User: What surface does this minibinder cover on its target, an ArsR family transcriptional regulator from Methanobrevibacter?

Target: MNEQYIQKDIMFIVKSEIRLKILTELNDKPQTIKEIVNKTKMAYSSVSNNLNKLEYKKHVIKENRIYTMTPMTKLYFNQLMEFKKSIDVIKNFNSFWYKHDIKNINNELIENITQLYESKLIETNPIDIYKTHDNIKNQLKISKNVKGILPYIHPDYPLLIENILKNNGKIELIMEKNIFQGLLSQIDKDLKNKSVRNGSLKMHIFNGNLDIYLLICDDSMNLGLFKNDGSYDQNRILNSTTEDSLNWANNLFENIKQRVI

Starting binder: MSKEEKVFEEFKELAKEYYNKPKTDETQRENFIKIEKIYKKHGVDPNKADDIYIAFLVTASNSSLEEVFEEIKKELEKVIK

In silico complex, binder last:
Amino acid sequence: MNEQYIQKDIMFIVKSEIRLKILTELNDKPQTIKEIVNKTKMAYSSVSNNLNKLEYKKHVIKENRIYTMTPMTKLYFNQLMEFKKSIDVIKNFNSFWYKHDIKNINNELIENITQLYESKLIETNPIDIYKTHDNIKNQLKISKNVKGILPYIHPDYPLLIENILKNNGKIELIMEKNIFQGLLSQIDKDLKNKSVRNGSLKMHIFNGNLDIYLLICDDSMNLGLFKNDGSYDQNRILNSTTEDSLNWANNLFENIKQRVI
Amino acid sequence: MSKEEKVFEEFKELAKEYYNKPKTDETQRENFIKIEKIYKKHGVDPNKADDIYIAFLVTASNSSLEEVFEEIKKELEKVIK
């Protein structure tokens, strides 16, 4: 297949907002021109001209005044829309991704980045320099089940973790040896040993550089990234509470956990 | 044999036992419980079990059994002095 023809076919659809809107409507159901005009609120002549172009390219079929998306176009239009969603995630959170390290995110999760579509970017500002930390702290205060990949321990974390364990919560953490020893030295000795014994505290030691921050607090995921210079970016956290984002976050946790067991 | 040496020999046998086991939540928890029992048996405070348990975890992925023994010995020296 000539690569130039593939590029032209893709560009024909993605360069035209009008053709994208028409195909979005026809992806839902077959429709007349009148129905498409009514739903898209575009000029009749614009819709008519673009339906003619789509029909010429065999993207739609017209029968009895009803336009239907062809099967091949339905197949790859849905792939194009999924790709567009992934681009939206990347662009909507540009400051989170730009000049940051994603080497600890495996290729499968990169391919499924659309699962983060409805995330919120929490950023500090000069008036609220602790906004990211305070958000995490507030989540930990009310959490019962926490999974974490922690490249550092904030001074507030030992007490917050201790309180979760005291209230019959569950904590599973992946950390480097020295960071884990630092955390455990600040937690009540009887409580931490009881929690390890009964399975409420699970510990996994990562050997090497753990250059990613992940914290799953019940139904809330929090992702932090290191800058390319090797420093943790404490000013930006990607947060989400959707089922898709929790699946994405749990898969990241399990991927990194499997590398240490 | 000194107390430290007796405890270290038991931890070496425990390390051999768990070195070849799957790293599951159950096997890791069983390991921790056995560490506490070994300490209790020798009159060492079982609440100090976490540092030895970390020594077993540090070596889980890419360490030789001899490296596990060295890490255990290092942590045990901090506890029984």

Expert: It covers a patch of helix and strand where the target's hydrophobic Leu184, Val196, Met203 and Ile205 lie among the basic Lys177, Lys189, Lys192, Arg197 and Lys202. All structures and binding effects here are computed, not measured. Each trial changes the parent sequence, meaning the best binder so far.

User: What does Y53V do in the binder's helix 3?

Expert: It is predicted to bind worse. Tyr53 rests against the target's Val196 and Met203, and with valine no reliable pose emerges. The short, branched side chain may not reach that surface.

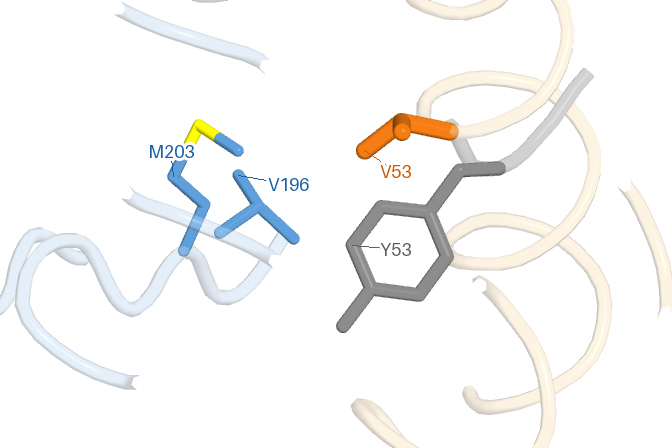
Y53V beside target Val196 and Met203, with the old side chain gray, the new one orange and target residues blue. Dashes in these pictures mark polar contacts in a single prediction; the text follows the consensus of the predictions, so the two can differ.

User: And S61V, in a binder loop?

Expert: Predicted binding is reduced. Ser61 only grazes the target's Asn207 and Val260, and the variant cannot be placed with confidence. Such faint contacts don't explain the loss.

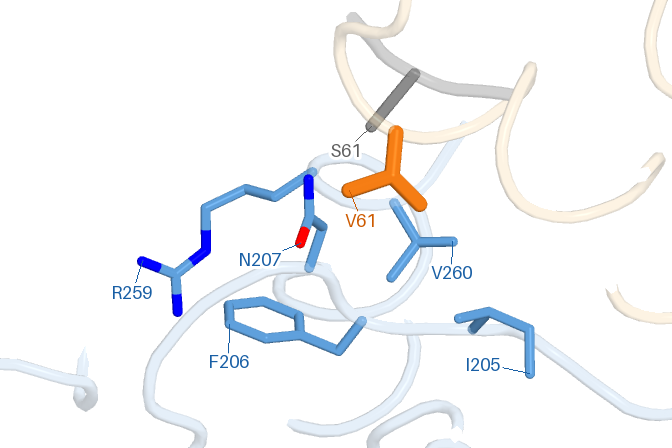
S61V with target Ile205, Asn207 and Val260.

User: How does F32L fare in helix 2?

Expert: It is predicted to bind far worse. Phe32 lies across the target's Asn193, Val196 and Arg197, while leucine leaves the pose uncertain. The broad, flat ring probably supplies packing that leucine cannot.

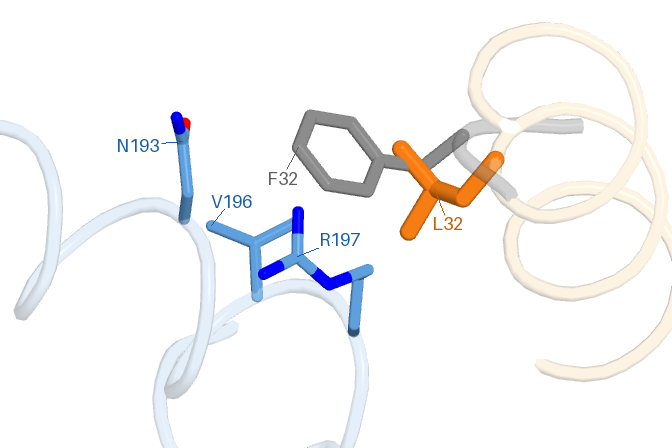
F32L with target Asn193, Val196 and Arg197.

User: What about the loop change D45Y?

Expert: This trial reduces predicted binding. Asp45 has no stable target contact, and the tyrosine variant has no dependable pose, so the cause is unclear.

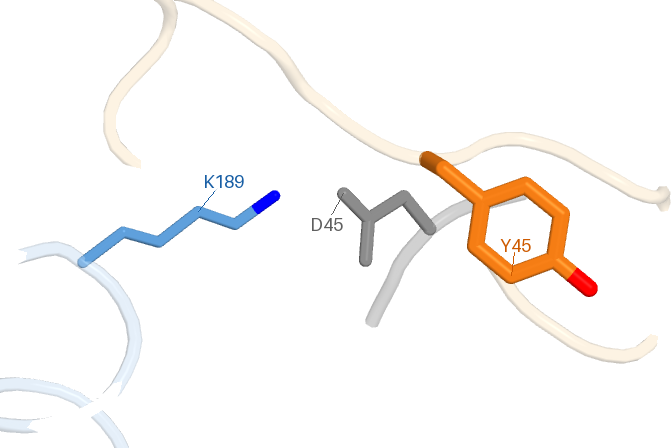
D45Y with target Lys189.

User: What happens with R29E in helix 2?

Expert: Predicted binding is greatly reduced. Arg29 hydrogen-bonds to the backbone of the target's Arg197 and leans on that residue and Asn198. Glutamate gives no convincing pose, perhaps because it is shorter and cannot donate that bond.

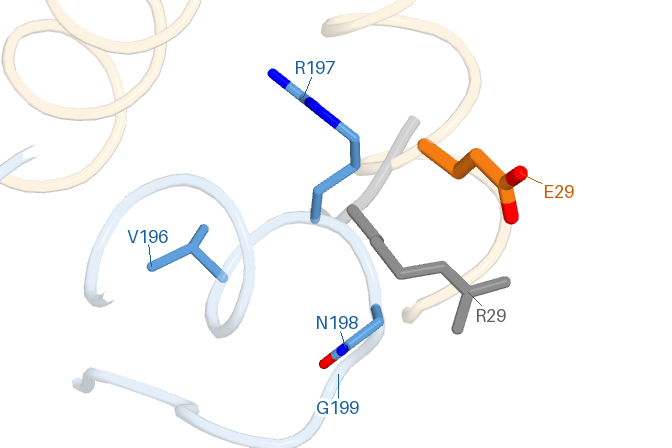
R29E with target Arg197 and Asn198.

User: And D25I, in the same helix?

Expert: The variant is predicted to bind worse. Asp25 forms a salt bridge with the target's Lys202, though it also sits near the like-charged Glu172. With isoleucine the placement is uncertain, plausibly because the bridge matters more than the repulsion.

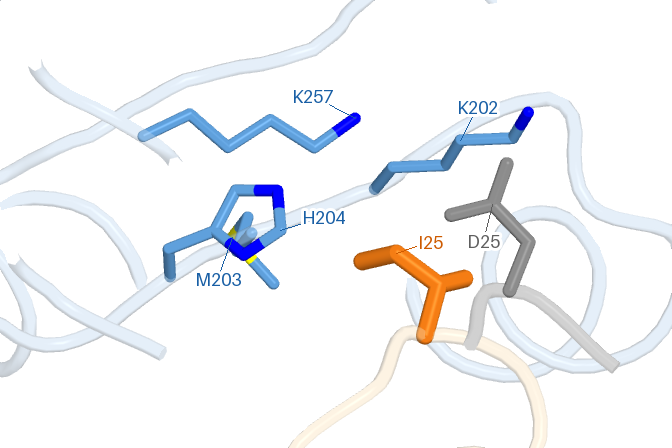
D25I with target Lys202, Met203, His204 and Lys257.

User: What does Q28K do, also in helix 2?

Expert: Predicted binding is improved. Gln28 merely brushes the target's Met203 and His204, whereas Lys28 hydrogen-bonds to His204. The longer donor seems to reach the strand more easily. Q28K joins the parent sequence.

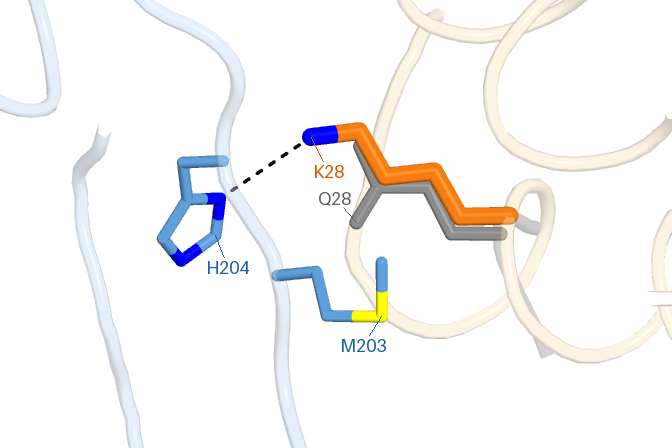
Q28K with target Met203 and His204.

User: How about D50A in helix 3?

Expert: It is predicted to bind better. Asp50 makes a salt bridge with the target's Lys192. Ala50 gives that up but lies against both Lys192 and Asn193, and its backbone hydrogen-bonds to the latter.

Elsewhere, binder Lys28 gains a hydrogen bond to the target's Met203 backbone, binder Glu36 gains one to Asn193, and binder Asp45 pairs with Lys189. The binder's Arg29 and Ile33 stop packing against Arg197, and its Asn47 loses a backbone bond to Asn193. A small, helix-friendly residue may let the interface settle more favorably. D50A is carried forward with Q28K.

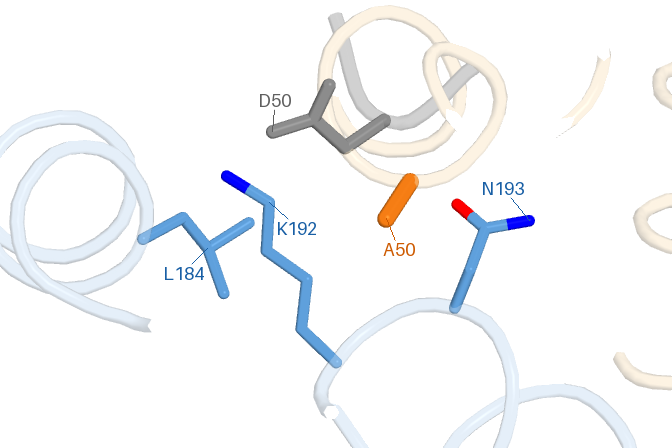
D50A with target Leu184, Lys192 and Asn193.

User: What follows from E36N in helix 2?

Expert: Predicted binding is reduced. Glu36 hydrogen-bonds to the target's Asn193 and forms a salt bridge with Arg197, while Asn36 holds no lasting contact. It probably lacks both the reach and the charge.

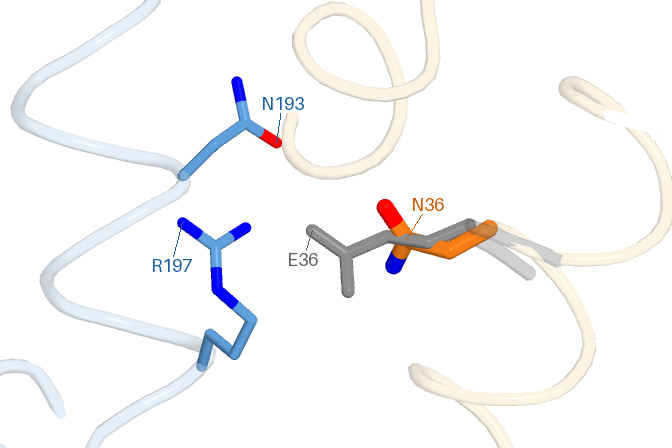
E36N with target Asn193 and Arg197.

User: And F32M?

Expert: This one is predicted to bind far worse. Met32 keeps the ring's contacts with the target's Val196 and Arg197 but loses Asn193, and the binder shifts. New contacts form, including a hydrogen bond from binder Asn47 to Arg197, but binder Glu36 loses its bond to Asn193 and binder Asp45 its bridge to Lys189. Together with F32L, this suggests that the ring's shape matters beyond hydrophobicity.

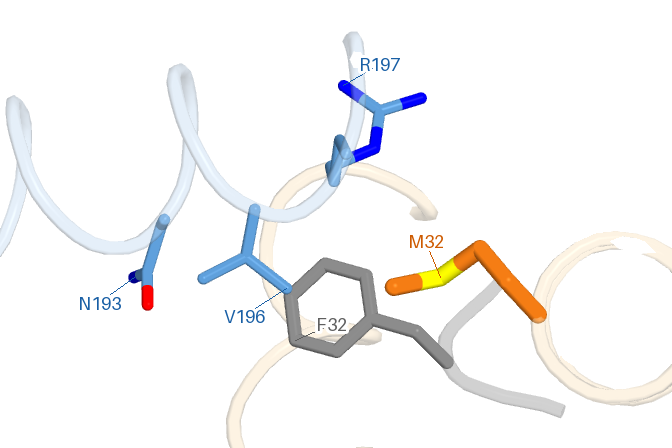
F32M with target Asn193, Val196 and Arg197.

User: What does the loop change K23R do?

Expert: Predicted binding is about unchanged. Either side chain rests on the target's Ile261, so the two long, basic residues appear interchangeable, although binder Glu36 loses its bond to Asn193. The parent sequence keeps lysine.

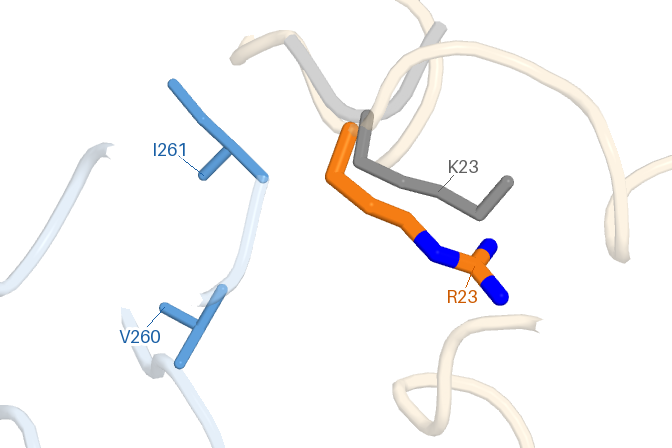
K23R with target Val260 and Ile261.

User: How does D25S fare?

Expert: It is predicted to bind worse. Serine hardly reaches the target's Lys202, so the salt bridge disappears. Binder Ile54 gains contact with Met203, while binder Ala50 stops packing against Asn193. With both isoleucine and serine falling short, the negative charge is probably what counts.

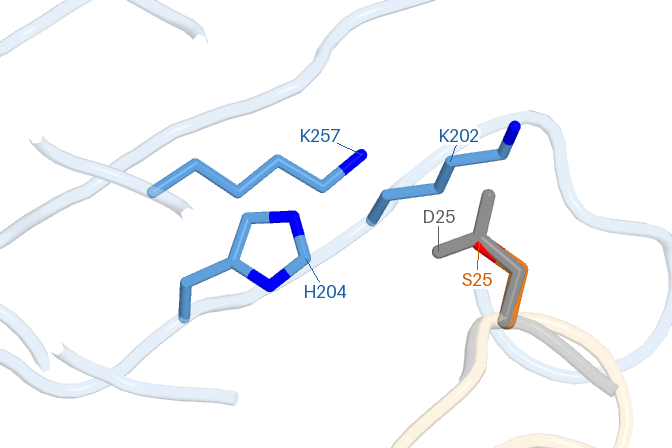
D25S with target Lys202, His204 and Lys257.

User: What about E75D in helix 4?

Expert: The trial leaves predicted binding much the same. Asp75 keeps glutamate's hydrogen bond to the target's Gln181 and adds a salt bridge with Lys177, while binder Ala50 loses its packing against Asn193. The extra bridge brings no clear net gain, and Glu75 stays.

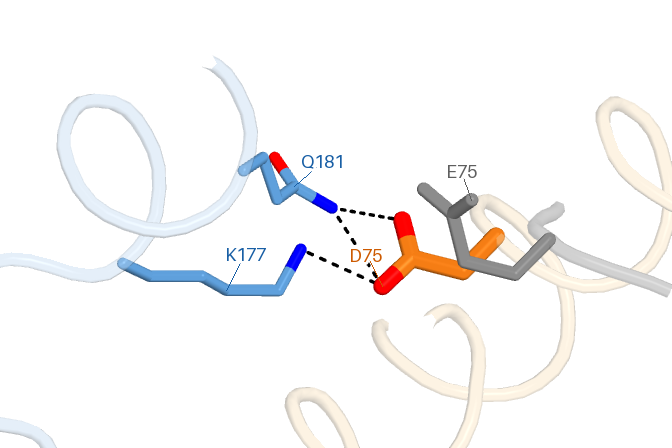
E75D with target Lys177 and Gln181.

User: And E71K, in that helix too?

Expert: Predicted binding is reduced. Glu71 lies against the target's Lys177 in a salt bridge, whereas Lys71 puts two positive charges close together. Repulsion is a likely cause, though binder Glu36 also loses its bond to Asn193 and binder Ile54 its contact with Ile205.

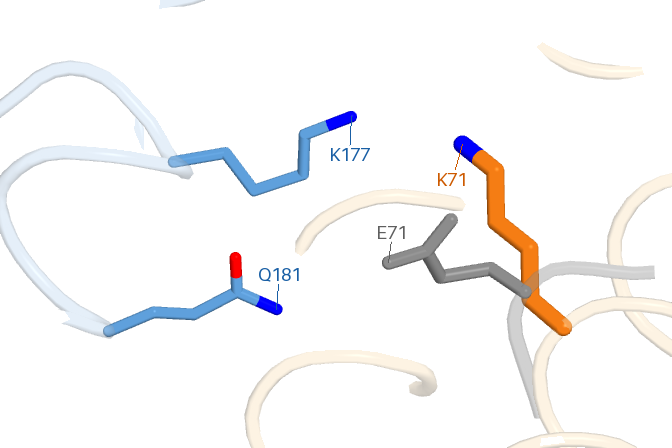
E71K with target Lys177 and Gln181.

User: What does Y53Q do?

Expert: It is predicted to bind better. Gln53 retains tyrosine's contact with the target's Met203 but not Val196. Around the target's Asn193, binder Asn47 gains packing, Ala50 loses it, and Pro46 loses a backbone hydrogen bond. Glutamine may offer reach that valine lacks without tyrosine's bulk, though the contacts don't clearly explain the gain. Y53Q enters the parent sequence.

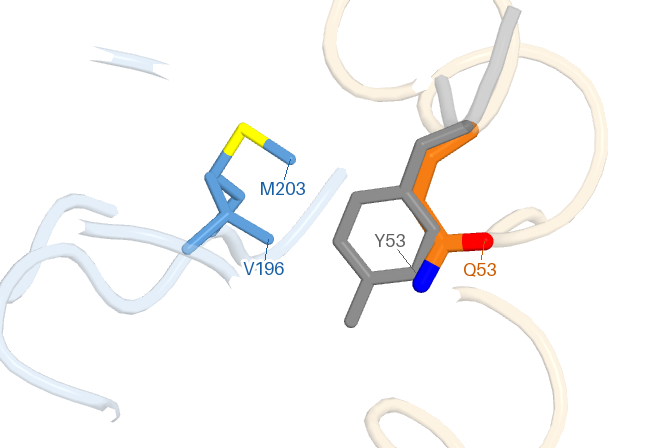
Y53Q with target Val196 and Met203.

User: Which design comes out best overall?

Expert: The one carrying Q28K, D50A and Y53Q. It is predicted to bind far better than the starting binder, with a confidently modelled interface.

Final binder: MSKEEKVFEEFKELAKEYYNKPKTDETKRENFIKIEKIYKKHGVDPNKAADIQIAFLVTASNSSLEEVFEEIKKELEKVIK

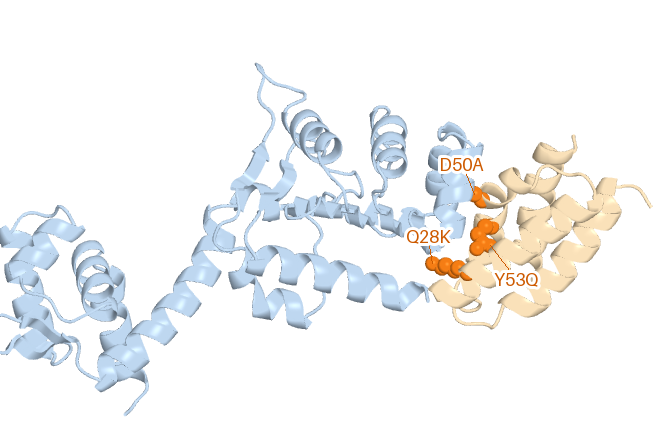
The final complex, with the target pale blue, the binder pale orange and the side chains changed by Q28K, D50A and Y53Q as orange spheres.

User: So what does this target want from a binder?

Expert: The predictions favor an aromatic ring at binder position 32, over the target's Asn193, Val196 and Arg197. They favor acidic side chains at binder positions 25, 36 and 71, facing Lys202, Arg197 and Lys177 respectively, and a long donor at 28 for His204 and the Met203 backbone. Binder Arg29 is preferred to glutamate, although it is not among the final interface contacts.

In helix 3, they favor small alanine at 50 and glutamine at 53, which still reaches Met203. The binder's Ile54 and Leu57 cover the hydrophobic patch, though no trial tests them. Positions 23 and 75 tolerate the conservative changes tried.

The predictions argue most strongly against replacing Phe32 with leucine or methionine and against reversing the charge at 29. They also disfavor removing the acids at 25, 36 or 71, placing valine at 53 or 61, and placing tyrosine at 45.